# Designing a minibinder against PaaZ

How can a small helical protein grip a surface made mostly of loops? The site on the bacterial bifunctional protein PaaZ mixes greasy side chains with charged ones and exposed backbone. A binder has to cover the nonpolar patches without stranding polar groups that give up their water.

Target sequence: MNGERYYEDYAVGLCFRANGVTVTEAQIIEFACLYDPQPFHMDRVAAESSIYGGLIASGVMVMGLGLRMLVQAGALTPTSMGSPGIDRVRWHRPVRPGDTLYGVATVTETRASRSRPDLGLVTMDFEILNQSDEIAMRWTGTQLIARRPTDAATAS

Starting binder, 82 residues: SNGKLTPEARRVLKKVKRYKESDPDEEDIGDYISDLGSAVANLKLSEEAKQIFRKGFKAKDADEGKEFLRDLAEVFEAAESD

Here is the predicted structure of the unmutated complex.
């Protein structure tokens, strides 16, 4: 990442791309045991009998990897002040041991905060793709991003 | 025989039919397969229904997705009519 990115630097259409992350069976099982203990996430025998035909990652685990990708790609910079929410979370395809995931975030909307003149809101569509360019998951998220300091901004 | 579907399974069948009738495009298919997978997570499914899902998760385009929806509806309809 080169320099800090402020709200004004997020143009609609700006795209962030993350390097690939290969998912392992150990990660899948460990996450499931802690957070999502469903048989098809932690019990290989049960998973093989299921509609999934084998172990798959928790959808929440894939979402966590997506957040890691946003950070890695620079979509969430030190000027990010958090998020009011995530919308339209959809899981399209199972993620399996050995899959490699890629993340693409695209800015779809920006607006100044009405209540906080030192902040703007940046809305991004995020897609997680597998090694075959198939969408595994998508969501829409909004980030609160600091505005660039100016004489007007320091008066707020 | 007739009416052997549980209320939950019947809701799944209704949802499959609705998705099939919507003439889904490639982007819809991923959503629909995932939603249906969640909807059946706690159902006892025939081996045939399980294999339909396993194939459906590999669908690469709208045509393969529509095939999944058709096949799944047929399996559930057959169970309802027995």

No binder here has been made or tested; all structures and outcomes are computed predictions. Each round is compared with the working design, the best so far. Substitutions are always in the binder, and PaaZ residues are marked as the target's.

## The two flanks of the site

Problem. Round 1 changes Lys50 to Gln in helix 3. What happens?

Solution. The variant scores below the starting design, which stays. Lys50 hydrogen-bonds to the backbone of target Ser49, whereas the variant cannot be placed reliably. Shorter, uncharged glutamine may serve that backbone less well.

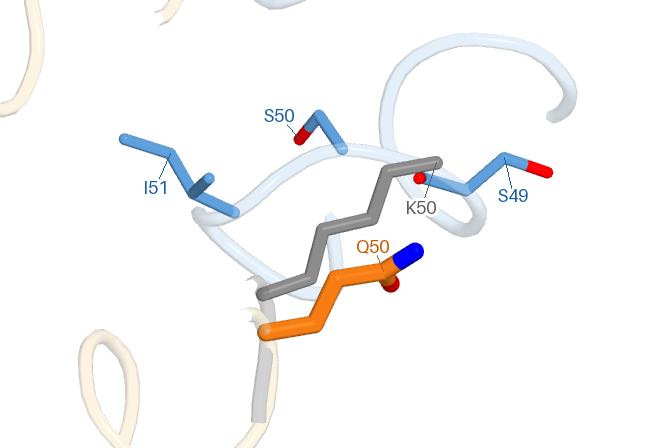
Lys50 to Gln near target Ser49, Ser50 and Ile51, with the old side chain gray, the new one orange and target residues blue. These views use one predicted model apiece and draw its polar contacts as dashes; only those that persist from model to model count as bonds in the text.

Problem. Round 2 combines Glu27 to Asp, in a loop, with Gly30 to Phe, in helix 2. How does the pair fare?

Solution. It scores above the start and becomes the working design. Both old residues only graze the target. Now Phe30 lies against target His92 and Arg93, and Asp27 makes a backbone hydrogen bond to target Arg138, although binder Asp31 loses its backbone bond to target His92. The ring plausibly fills empty space, but the credit cannot be divided.

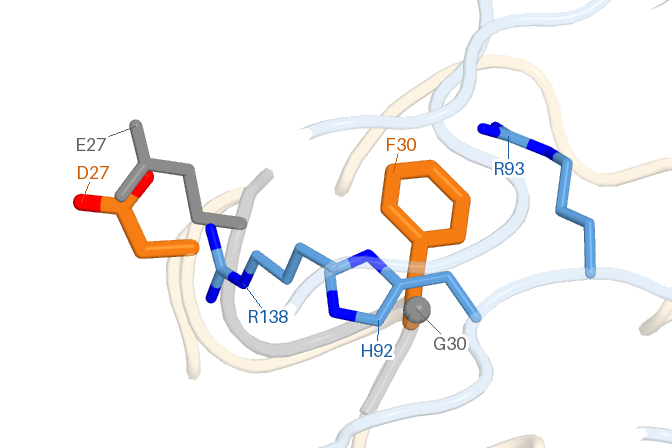
Gly30 to Phe and Glu27 to Asp beside target His92, Arg93 and Arg138.

Problem. What follows from Asp31 to Tyr, in helix 2, in round 3?

Solution. Tyrosine scores above aspartate and is carried forward. Contact with target Arg90 persists, while the side-chain hydrogen bond to target His92 goes. A broad aromatic face may suit the arginine well enough to outweigh that loss.

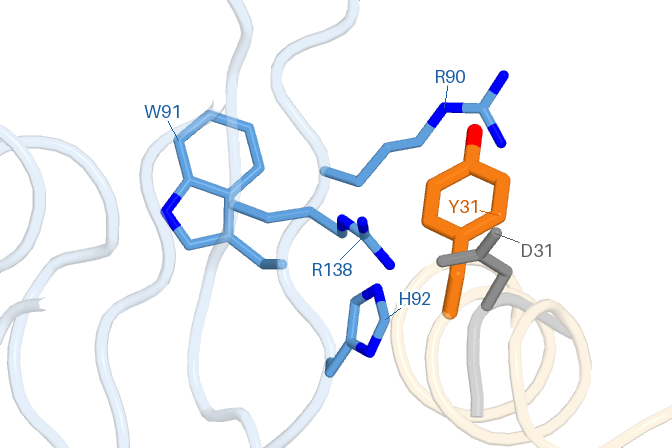
Asp31 to Tyr among target Arg90, Trp91, His92 and Arg138.

## The loop after helix 3

Problem. Round 4 tries Asp61 to Thr in this loop. Does it matter?

Solution. The two score about level, so Asp61 stays. Neither residue keeps steady contact with the target. A salt bridge appears between binder Lys60 and target Glu134, without evident benefit.

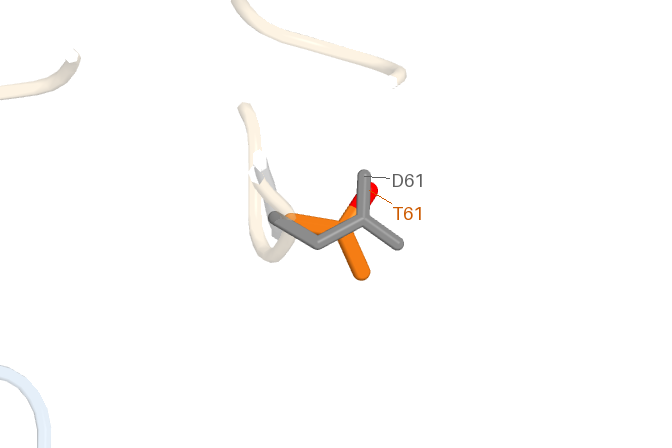
Asp61 to Thr, with no target residue close enough to draw.

Problem. In the same loop, how does Ala59 to Met fare in round 5?

Solution. It scores far below the working design. Ala59 only brushes target Arg93, while Met59 makes a backbone hydrogen bond to it. The contacts do not explain the drop.

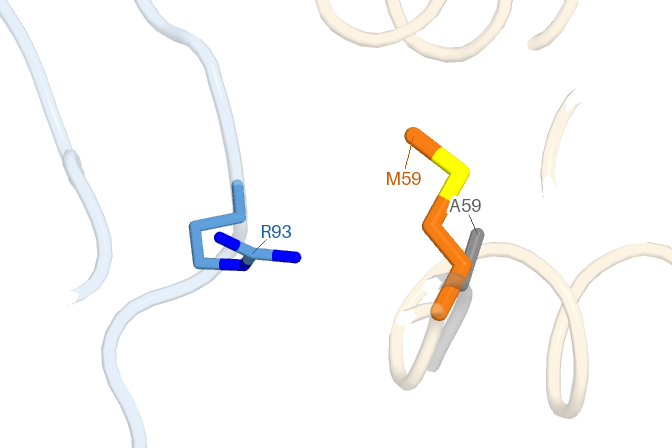
Ala59 to Met beside target Arg93.

## The faces of helices 2 and 3

Problem. Round 6 changes Gly37 to Ile in helix 2. What is the effect?

Solution. Isoleucine scores far below glycine. Gly37 sits in light contact with target Ile51 and Tyr52, and the variant has no dependable binding arrangement. A branched side chain probably finds no room where the helix passes so close.

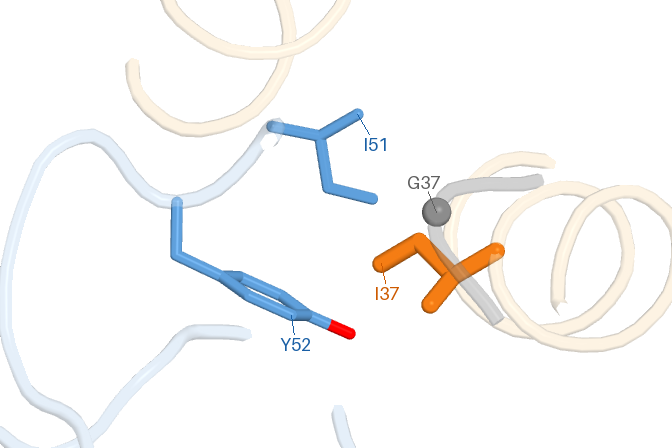
Gly37 to Ile facing target Ile51 and Tyr52.

Problem. Round 7 makes Phe30 to Leu in helix 2. How do they compare?

Solution. The variant scores far below the working design. Phe30 rests against target His92 and Arg93; with leucine, the binder's placement becomes uncertain. Greasiness alone seems insufficient, perhaps because a flat ring fits these side chains better.

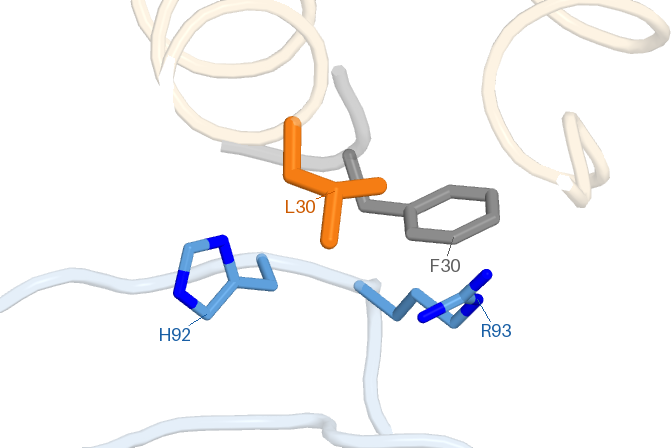
Phe30 to Leu against target His92 and Arg93.

Problem. What does Phe53 to Met, in helix 3, do in round 8?

Solution. Methionine scores far below phenylalanine. Both contact target Ile51, and binder Arg54 now does too. The contacts alone do not account for this, though a rigid ring may cover the isoleucine better than a flexible chain.

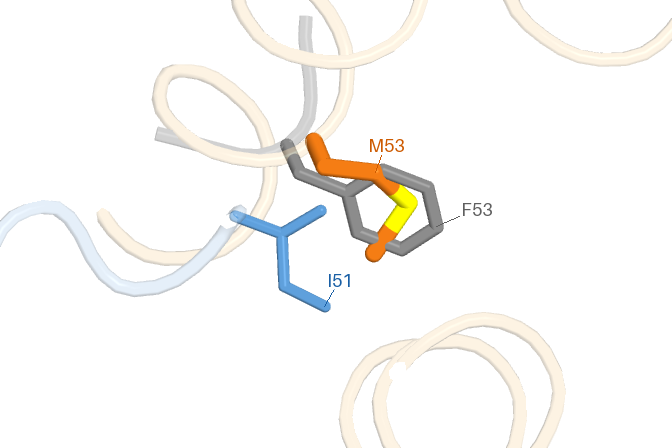
Phe53 to Met next to target Ile51.

Problem. Round 9 pairs Tyr31 to Gln in helix 2 with Lys50 to Trp in helix 3. What results?

Solution. Together they score far below the working design. Tyr31 lay against target Arg90 and Lys50 bonded to the backbone of target Ser49, but the variant gives no trustworthy complex. Losing either the ring or the charged amine could be responsible.

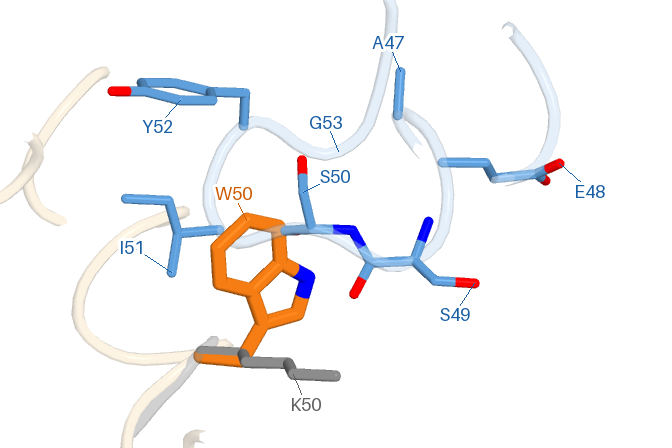
Lys50 to Trp near target Ser49, Ser50 and Ile51, with the variant overlaid on the earlier design's pose.

Problem. Round 10 makes Tyr31 to Ile and Ser38 to Ala, both in helix 2. Where does this rank?

Solution. It scores far below the working design. Tyr31 met target Arg90 and Ser38 skimmed target Tyr52; afterwards the binder cannot be positioned with confidence. The lost ring is a plausible cause, but the alanine cannot be excluded.

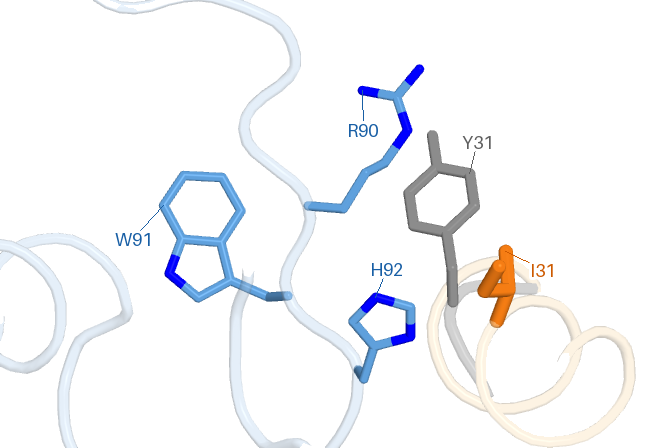
Tyr31 to Ile near target Arg90, Trp91 and His92.

## Helix 1 and the contact face

Problem. What comes of Arg11 to Ala with Lys15 to Leu, both in helix 1, in round 11?

Solution. The pair scores on a par with the working design and is not kept. Neither position steadily contacts the target before or after, which probably explains why removing these charges matters little.

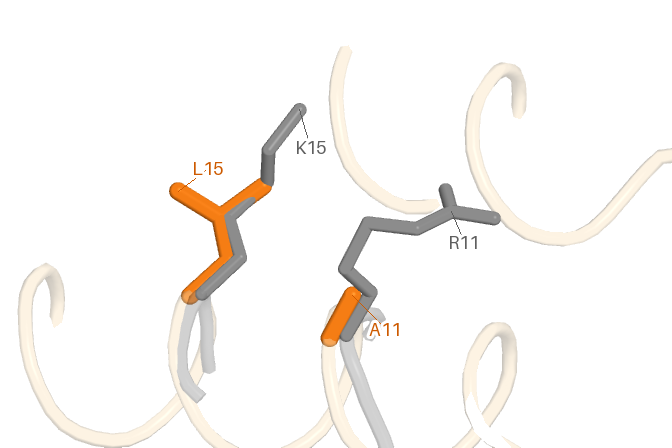
Arg11 to Ala and Lys15 to Leu, with no target residue within drawing range.

Problem. Round 12 tries Phe30 to His in helix 2 and Phe53 to His in helix 3. How do they fare?

Solution. The histidines score far below the phenylalanines. Phe30 covered target His92 and Arg93, and Phe53 target Ile51; now no reliable arrangement emerges. A smaller, polar ring appears inadequate at one or both positions.

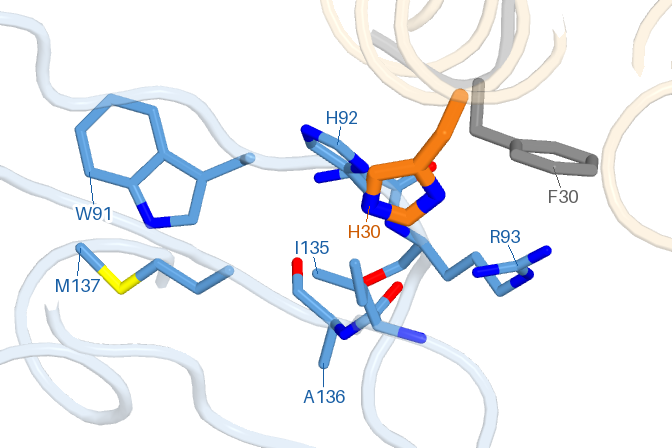
Phe30 to His near target His92 and Arg93, with the variant overlaid on the earlier design's pose.

Problem. Round 13 joins Arg54 to Trp with Phe57 to Asp in helix 3. What is the outcome?

Solution. This variant scores far below the working design, and its placement is uncertain. Arg54 hydrogen-bonded to the backbone of target Glu48, Ser49 and Ser50 and lay against target Gly53. Phe57 nestled among target Ile51, Tyr52 and Pro94. Tryptophan cannot reproduce arginine's spread of donors, and aspartate brings charge to a nonpolar patch; either could be costly.

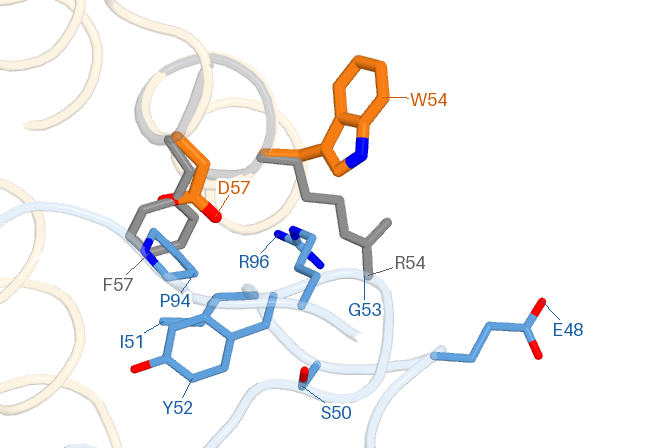
Arg54 to Trp and Phe57 to Asp near target Glu48, Ser50, Ile51, Tyr52 and Pro94, with the variant overlaid on the earlier design's pose.

Problem. In round 14, Glu8 to Asp in helix 1 accompanies Tyr31 to Asp in helix 2. How does this compare?

Solution. It scores below the working design. Position 8 has no steady target contact either way. Asp31 keeps contact with target Arg90 and adds a salt bridge. Taken with round 3, this suggests the ring is worth more than an exposed charge pair.

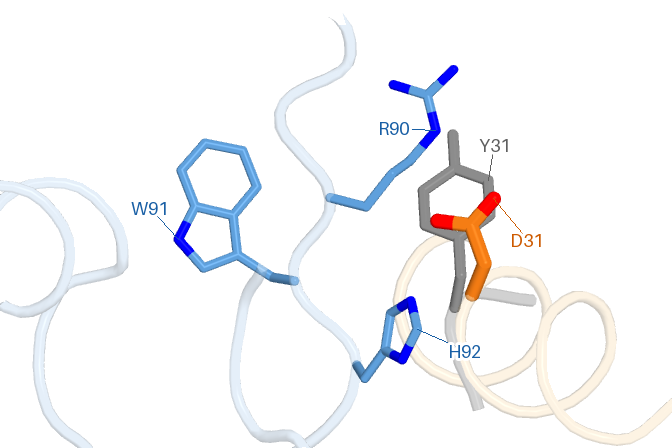
Tyr31 to Asp beside target Arg90, Trp91 and His92.

Problem. Round 15 combines Asp27 to Asn, in a loop, with Tyr31 to Ile, in helix 2. What happens?

Solution. The combination scores far below the working design. Asp27, by now only grazing target His92 and Arg138, gives way to an asparagine with no steady contact. Ile31 touches both target Arg90 and His92, yet this second isoleucine variant also fails to match tyrosine. Neither round isolates that substitution.

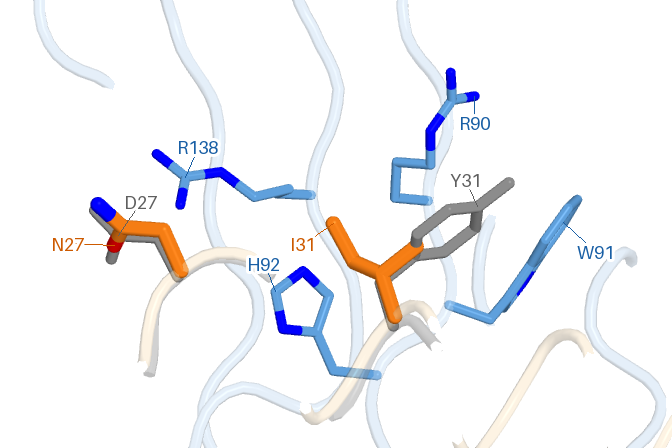
Tyr31 to Ile and Asp27 to Asn near target Arg90, His92 and Arg138.

## The end of helix 2

Problem. Round 16 makes Val40 to Ala in helix 2 and Lys44 to Pro in the following loop. What is the effect?

Solution. The pair scores above the working design and replaces it. Ala40 only brushes target Ile51, which valine pressed against, but binder Ala41 gains contact with target Tyr52. Position 44 has no steady contact either way. The smaller residue may let the helix settle closer, or proline may stiffen the loop.

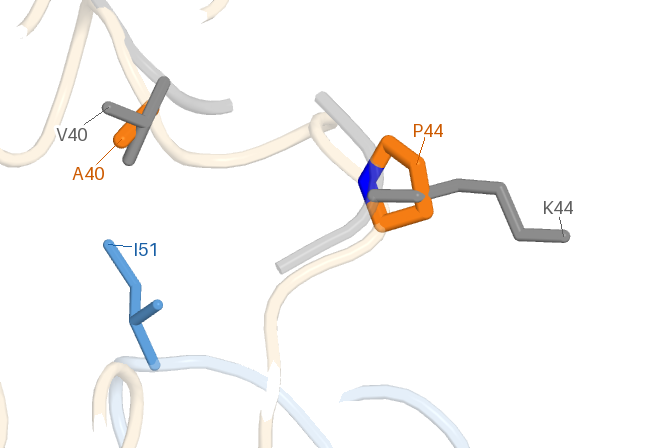
Val40 to Ala and Lys44 to Pro, with target Ile51.

Problem. How does Arg11 to Ala in helix 1, with Asn42 to His in the loop after helix 2, fare in round 17?

Solution. It scores roughly even with the working design, which stays. Position 11 still lacks steady contact. Where Asn42 skimmed target Gln38 and Phe40, His42 hydrogen-bonds to the first and leans on the second. These added contacts bring no clear gain.

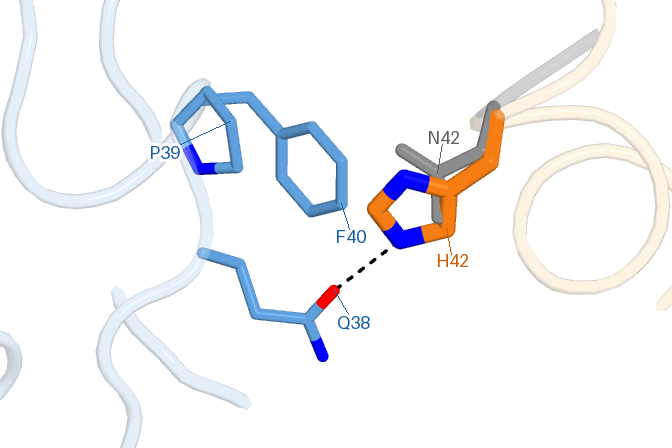
Asn42 to His beside target Gln38, Pro39 and Phe40.

## What this target wants

The best design comes from round 16, carrying Asp27, Phe30, Tyr31, Ala40 and Pro44. It scores far above the start, with a confidently predicted interface.

Final binder: SNGKLTPEARRVLKKVKRYKESDPDEDDIFYYISDLGSAAANLPLSEEAKQIFRKGFKAKDADEGKEFLRDLAEVFEAAESD

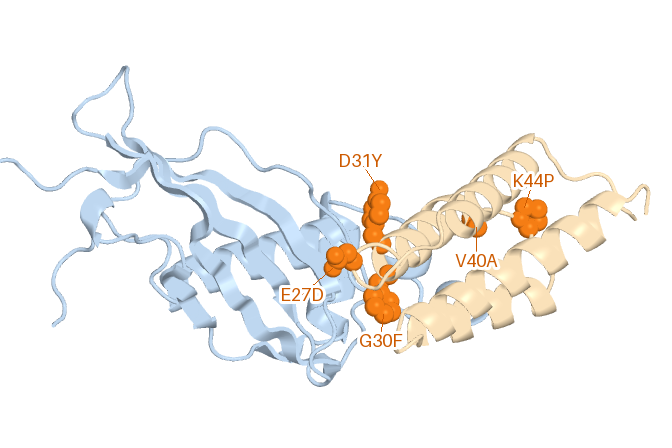
The whole final complex, target pale blue and binder pale orange, with side chains that differ from the start as orange spheres.

Along helix 2, the predictions favor aromatic rings: Phe30 against target His92 and Arg93, and Tyr31 against target Arg90. Ser34 adds a hydrogen bond to the backbone of target Trp91. Further along, small residues appear to suit, with glycine at 37, alanine at 40 (tested only with Pro44), and Ala41 meeting target Phe40 and Tyr52.

On helix 3, they favor Phe53 and Phe57 around target Ile51, with long, positive donors at Lys50 and Arg54 reaching the backbone of target Glu48 to Ser50. Positions 54 and 57 were changed only together.

The predictions argue against bulk at 37 or 59, and against trading the interface rings for aliphatic or polar side chains. An extra hydrogen bond or salt bridge does not by itself improve predicted binding; this target seems to reward close-fitting rings and well-placed backbone partners.